# Designing a minibinder against CutA

The target was the bacterial divalent-cation tolerance protein CutA.

Target sequence: MKRQGSGGTRTGQRRRAIVVLVTAASERQADRIGRALVKSELAACVNILPGARSIFRWEGKLSQEREVLLIVKSRADLFGRLAAEVKRLHSYQVPEVIAVPISHGTADYLAWIQKTTHK

Starting binder sequence: DIFEDIGDSHLSEEERQESQKALGELDKAMDEAEREIREAEGAGDREALREAQRRLEEAERLYRRKAREVMRLIKERAREAAQQ

Folding the sequences together gives this model.
């Protein structure tokens, strides 16, 4: 019955701290989204990093855009609501909202994420 | 904020997406103009500075005009919803 890996239980995995990566079209949009996520307690913290160069294929052509990366600290069980809020405020029809679990962190910081996000 | 108003509105999904896309493109134009201003100031290039400032002012004007258009549409759809 014991699990391998980070040692989380099924309940602990649902509340696991995650990093969510969000790409915004502009700094103004990134600020709008970041403030909304923190104000609603869907995120503990948002880092806003301008100057991303996004290279991708779109409609068969190689494209490049200047974008802004948001690094969002939150919980796995909040991801659905977090993604919906991003979509509500985003100028893209299909915004990039993807997450990875935080495998390791200092105990105090991980506890702060739990304390600061929606119960 | 106009994006929150759009998100909470009675606009159709198509109307919401078109409004957010248009305003988002103007947000991006303003960001680009502000970057150009900083670069021109750093280079001491007065002509580039004046041109970048003009682009910022125009993008801001267009943003305000578009925001007013979107707000009128939001109010119209709210009135239609209230009559049902």
């Amino acid at each position: 019955m014991k699990r391998q890996g980070s040692g989380g239980t099924r309940t602990g995995q649902r509340r696991r701290a995650i990093v969510v990566l969000v790409t915004a079209a502009s700094e103004r949009q990134a600020d709008r989204i970041g403030r909304a996520l923190v104000k609603s307690e869907l995120a503990a913290c948002v880092n806003i990093l301008p100057g991303a160069r996004s290279i991708f294929r779109w409609e068969g052509k190689l494209s490049q855009e200047r974008e802004v990366l948001l690094i969002v600290k939150s919980r796995a069980d909040l991801f659905g609501r977090l993604a919906a809020e991003v979509k509500r405020l985003h100028s893209y029809q299909v915004p990039e909202v993807i997450a990875v679990p935080i495998s390791h962190g200092t105990a105090d910081y991980l506890a702060w994420i739990q304390k600061t996000t929606h119960k | 904020d106009i994006f929150e108003d759009i998100g909470d509105s009675h606009l159709s999904e198509e109307e919401r997406q078109e409004s957010q896309k248009a305003l988002g493109e103007l947000d991006k134009a303003m960001d680009e103009a502000e970057r150009e201003i900083r670069e021109a100031e750093g280079a001491g290039d007065r002509e580039a500075l004046r041109e970048a400032q003009r682009r910022l002012e125009e993008a801001e004007r267009l943003y305000r005009r578009k925001a007013r258009e979107v707000m009128r549409l939001i109010k119209e759809r709210a009135r239609e919803a209230a009559q049902q």

All structures and binding effects described here were computed rather than measured, so however plausible, they remain predictions.

## D27L/D31Y

D27L/D31Y underperformed the starting design in silico and could not be placed reliably on the target. In the binder's second helix, Asp27 had formed a salt bridge with target Arg32, and Asp31 another with target Arg28. Losing both carboxylates beside these arginines probably contributed.

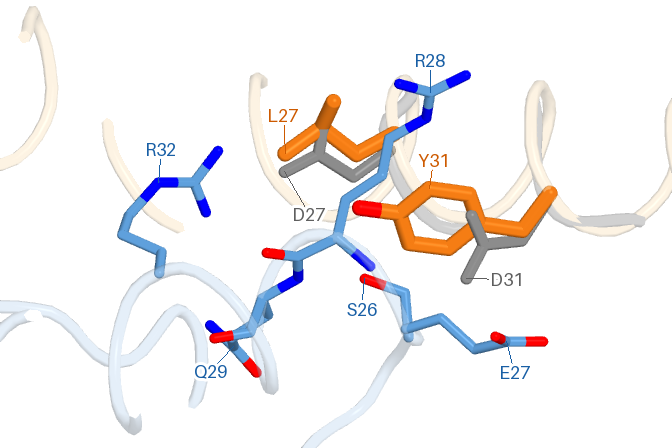
D27L/D31Y overlaid on the earlier pose near target Arg28 and Arg32, with old side chains gray, new ones orange and target residues blue. Here and below, any dashes link polar atoms that lie close in one sampled model; only those that persist from model to model count as bonds in the text.

## D27H

D27H was predicted to weaken binding, and its position on the target was uncertain. Histidine is mostly neutral and would be a poor substitute for aspartate opposite target Arg32.

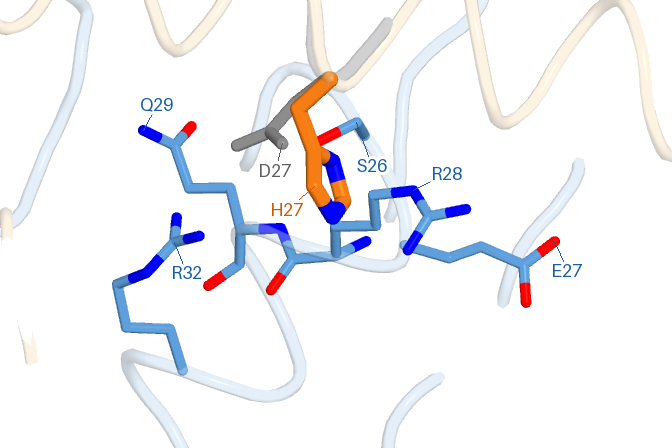
D27H overlaid on the earlier pose near target Arg28 and Arg32.

## D27E

D27E was predicted to bind better and became the best design so far. Like the aspartate, binder Glu27 lay against target Arg28 and paired with target Arg32. Its extra methylene may have let the same charge reach its partner more comfortably.

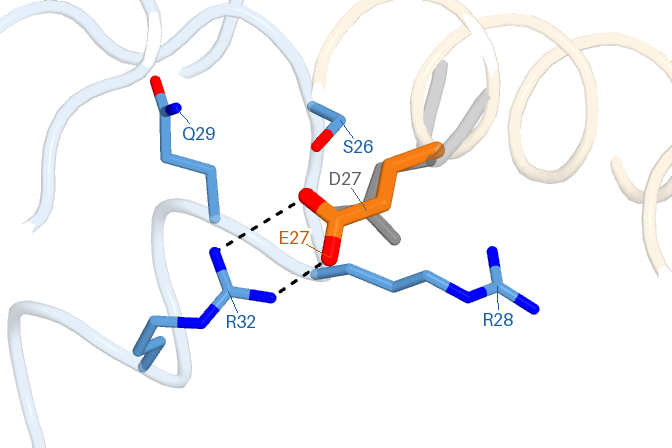
D27E with target Arg28 and Arg32.

## G24S

G24S was expected to hurt and was dropped. Gly24, in the binder's second helix, had only grazed target Ser91, whereas serine hydrogen-bonded to it. Binder Gln20 also gained contact with that residue, but binder Phe3 lost contact with target Leu89. The new bond may not have repaid this disturbance of hydrophobic packing.

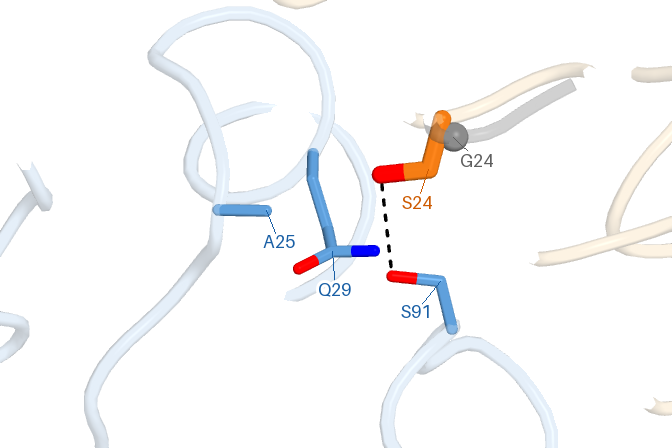
G24S with target Ala25, Gln29 and Ser91.

## F3W/E4F

F3W/E4F was predicted to stabilize the complex, and both replacements were carried forward. In the binder's first helix, Trp3 kept the phenylalanine's contacts with target Arg32, Leu89 and Ser91. Phe4 gave up the glutamate's backbone hydrogen bond with target Arg88 but rested against target Ala36, Arg88 and Leu89, while binder Asp1 stopped packing against target Arg32. The larger aromatic pair plausibly buried more nonpolar surface, though neither replacement was tried alone.

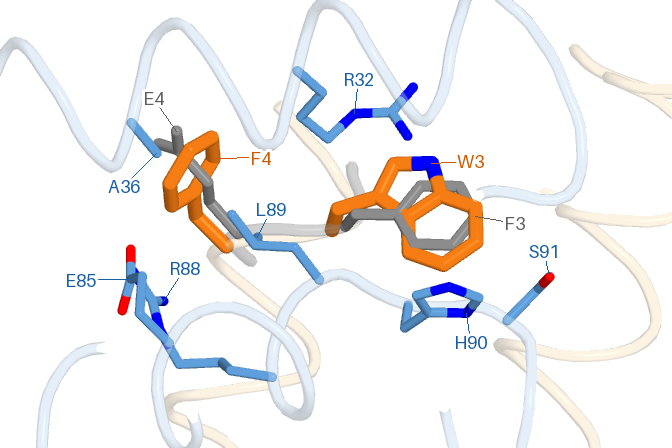
F3W/E4F with target Arg32, Ala36, Arg88 and Leu89.

## W3F/F4E/Q53E/E60K

W3F/F4E/Q53E/E60K underperformed the best design so far in silico. Reverting binder positions 3 and 4 restored the hydrogen bond with target Arg88 and Asp1's packing against target Arg32, but lost the contact with target Ala36. Positions 53 and 60, in the binder's third helix, made no lasting target contact, so the reversions were the likelier cause.

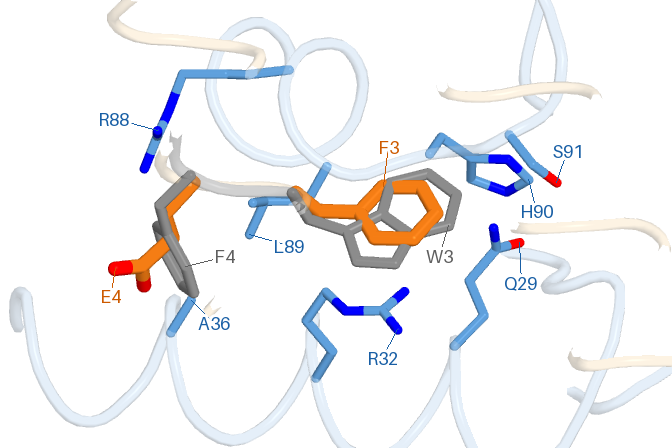
W3F/F4E with target Arg32, Ala36, Arg88 and Leu89.

## D31E

D31E was predicted to bind far worse, leaving no trustworthy model of the complex. Binder Asp31 had nestled against target Ser26 and Glu27, hydrogen-bonding to the latter's backbone and pairing with target Arg28. Glutamate kept the charge, so its length may have been a poor fit, especially beside the target's own carboxylate.

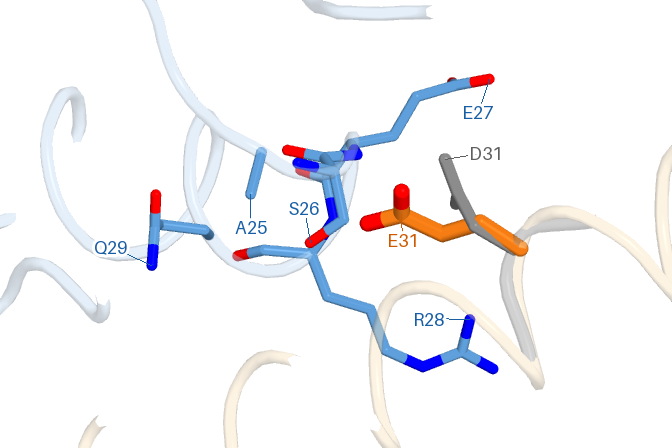
D31E overlaid on the earlier pose near target Ser26, Glu27 and Arg28.

## E34K

E34K was expected to hurt badly, and the binder found no well-defined placement. Glu34, further along its second helix, had formed a salt bridge with target Arg28. Lysine presumably turned that attraction into repulsion.

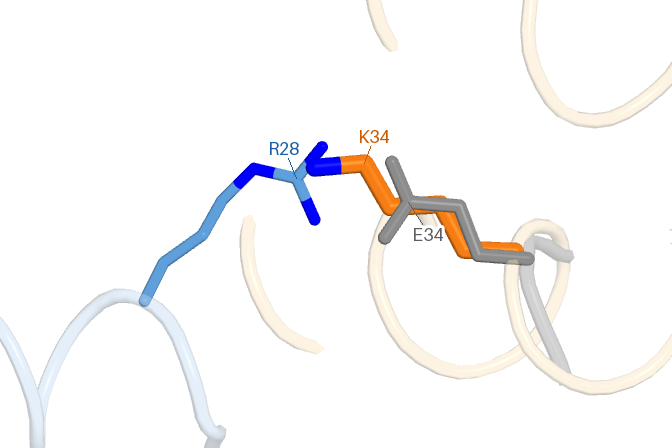
E34K overlaid on the earlier pose near target Arg28.

## E27D/K28N

E27D/K28N was predicted to destabilize the complex greatly, and the modelled arrangement was unreliable. Binder Lys28 had hydrogen-bonded to the backbones of target Ala25 and Arg66. Asparagine, shorter and uncharged, probably could not do the same, and the variant also gave up the favored glutamate at binder position 27.

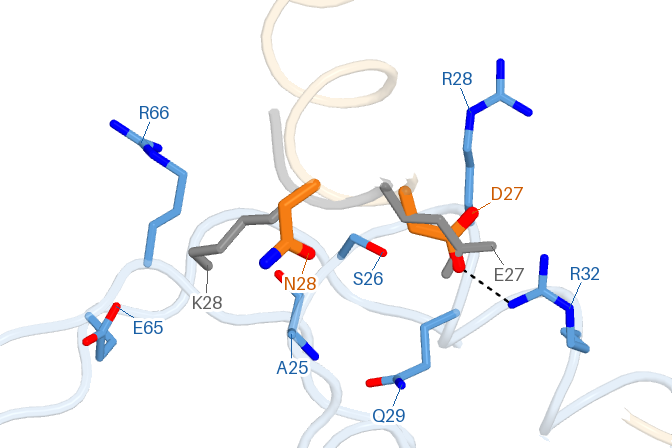
E27D/K28N with target Ala25, Arg28, Arg32 and Arg66.

## E27D/K28R

E27D/K28R was predicted to bind worse and was set aside. Binder Arg28 preserved both of the lysine's backbone hydrogen bonds and added packing against target Ala25, while binder Asp27 still paired with target Arg32. The contacts did not explain the decline, but it agreed with the earlier preference for glutamate at position 27.

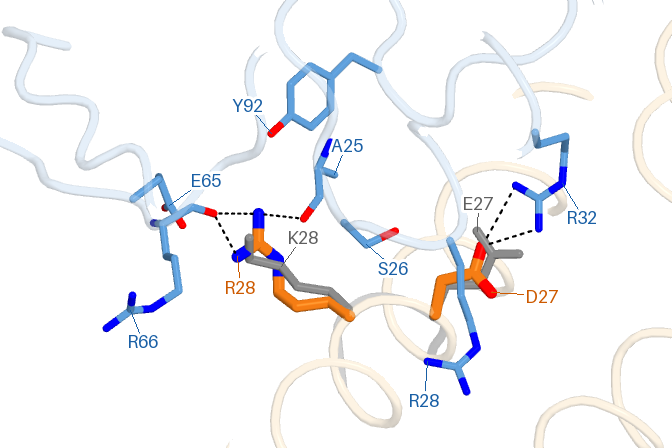
E27D/K28R with target Ala25, Arg28, Arg32 and Arg66.

## D5E/Q20K/Q53E/E60K

D5E/Q20K/Q53E/E60K outperformed the best design so far in silico, and all four replacements were kept. Gln20, in the binder's second helix, had hydrogen-bonded to the backbone of target Arg88, and Lys20 extended this to Lys87 and His90. A lysine amine suits the carbonyls exposed at such a helix end. The other three positions had no persistent target contact, making Q20K the likeliest contributor, although it was not isolated.

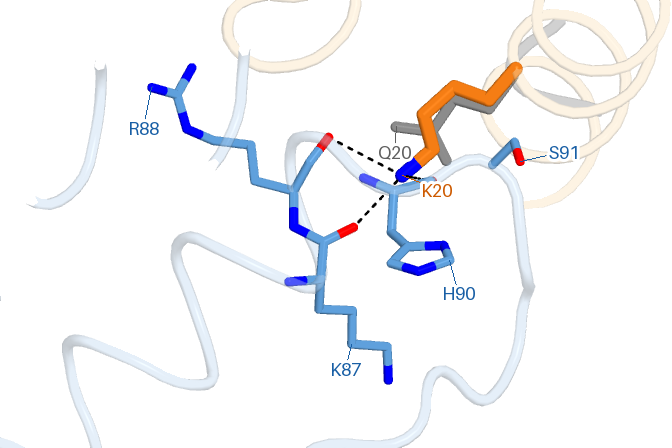
Q20K with target Lys87, Arg88 and His90.

## E27D/M30R

With E27D/M30R, predicted binding weakened sharply. Binder Met30 had lain against target Arg28, and arginine kept that contact while bringing two positive charges together. Binder Asp27 retained its bridge to target Arg32, so repulsion probably added to the cost of shortening that side chain.

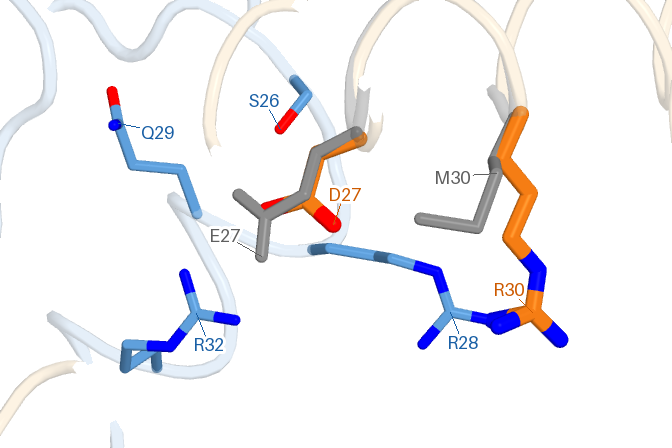
E27D/M30R with target Arg28 and Arg32.

## K28R

K28R left predicted binding essentially unchanged, and lysine was retained. By now binder Lys28 also formed a salt bridge with target Glu65. Arginine kept this and both backbone bonds, adding packing against target Ala25 and a hydrogen bond to target Tyr92, without evident benefit. This suggested that E27D had caused the decline in E27D/K28R.

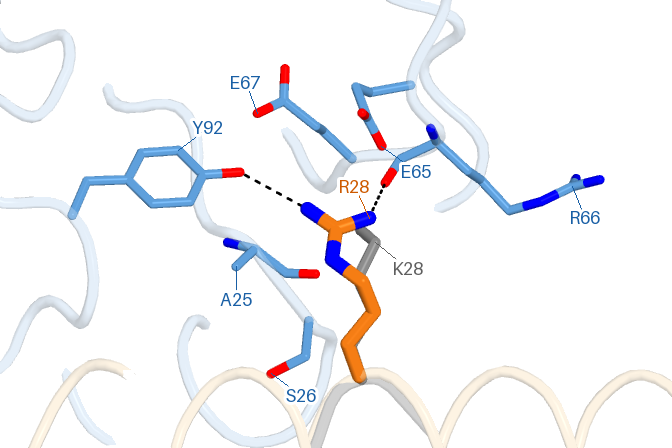
K28R with target Ala25, Glu65, Arg66 and Tyr92.

## E27D/K28R/D31E/R35I

E27D/K28R/D31E/R35I underperformed by a wide margin in silico. Binder Ile35 still touched target Arg66 and removed the like-charge pairing that Arg35 had made there. Binder Asp27 and Glu31 kept their predecessors' contacts, and binder Arg28 again reached target Tyr92. The contacts gave no clear explanation, but earlier results pointed to D31E and E27D, leaving the effect of R35I unknown.

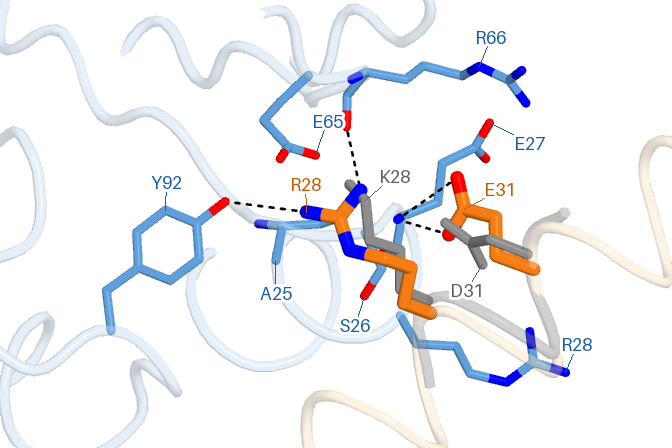
K28R/D31E with target Ala25, Ser26, Glu27, Glu65 and Tyr92.

## K20H/E27R

K20H/E27R was predicted to destabilize the complex severely and gave no dependable binding geometry. Histidine was unlikely to reproduce binder Lys20's bonds to the target backbone, while arginine at binder position 27 would face target Arg28 and Arg32. Either change could have been responsible.

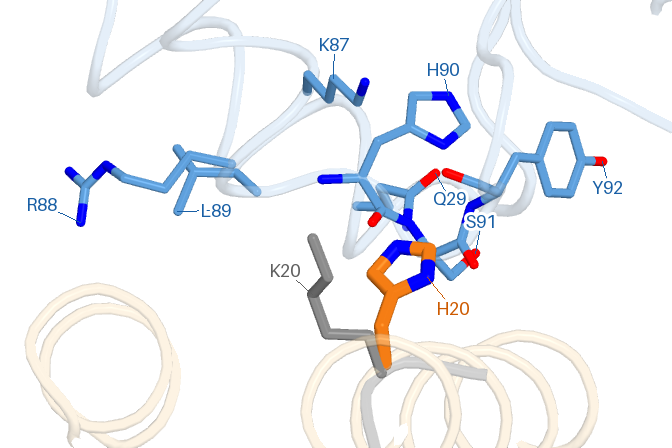
K20H overlaid on the earlier pose near target Lys87, Arg88 and His90.

## D1Y/K20W/K28R/R35E

D1Y/K20W/K28R/R35E was expected to hurt greatly, and how it would sit on the target remained unresolved. Tyrosine removed the carboxylate with which binder Asp1 had paired with target Arg32, and bulky tryptophan replaced the backbone-binding amine of binder Lys20. These losses may have masked any benefit from binder Glu35 opposite target Arg66.

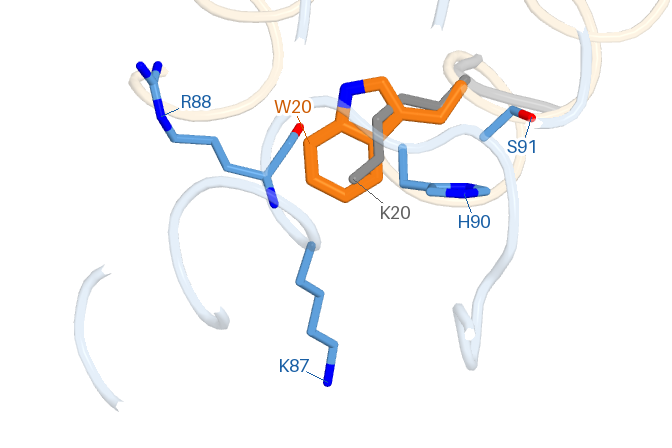
K20W overlaid on the earlier pose near target Lys87, Arg88 and His90.

## F4V/E27A

F4V/E27A was predicted to bind much worse. Binder Phe4 had by then covered target Arg32, Ala36, Arg88 and Leu89, but valine only brushed Arg88. Binder Ala27 lost the salt bridge to target Arg32 and scarcely reached target Ser26 and Arg28. Both side chains appeared too small to span the interface.

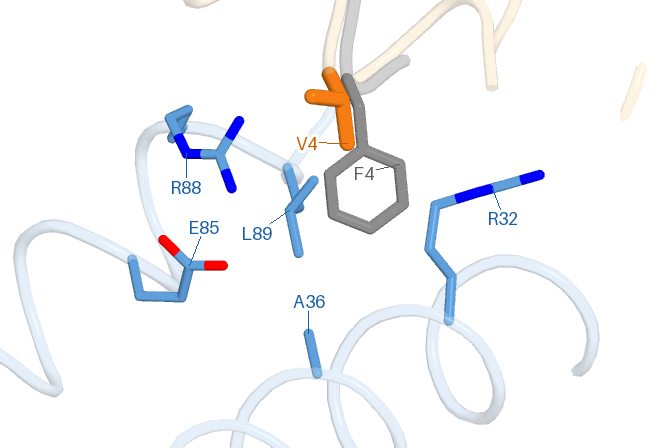
F4V with target Arg32, Ala36, Arg88 and Leu89.

## The final design

The best design overall carried F3W/E4F/D5E/Q20K/D27E/Q53E/E60K. It was predicted to bind far better than the starting design, with a confidently modelled interface.

Final binder sequence: DIWFEIGDSHLSEEERQESKKALGELEKAMDEAEREIREAEGAGDREALREAERRLEEAKRLYRRKAREVMRLIKERAREAAQQ

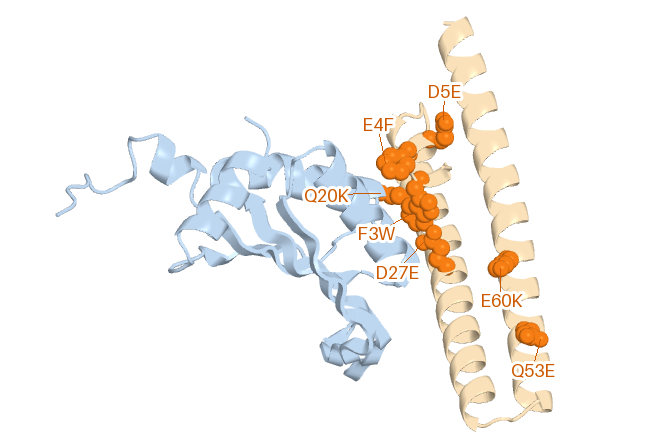
The final complex, with the target pale blue, the binder pale orange and side chains that differ from the start as orange spheres.

## What CutA wants from a binder

The predictions favored acidic side chains facing the target's arginines. Binder position 27 did best as glutamate, paired with target Arg32, while the binder's Asp1 and Asp8 bridged to target Arg32 and Arg88. Position 31 preferred the short aspartate against target Ser26 and Glu27. Binder Glu34 was also worth keeping, although its bridge to target Arg28 was absent from the final model.

The favored design placed large aromatics at binder positions 3 and 4, over target Leu89 and its neighbors, and Met30 against target Arg28. Its long, positive side chains reached the target backbone: Lys20 at the helix end around target Lys87 to His90, and Lys28 at target Ala25 and Arg66, where arginine served about equally well.

The predictions argued against positive charge at binder positions 27, 30 and 34, and against replacing Gly24 with serine. Variants that shrank positions 4, 27 or 28, enlarged position 31 or put a ring at position 20 also fared worse, though many of those replacements were tried only in combination.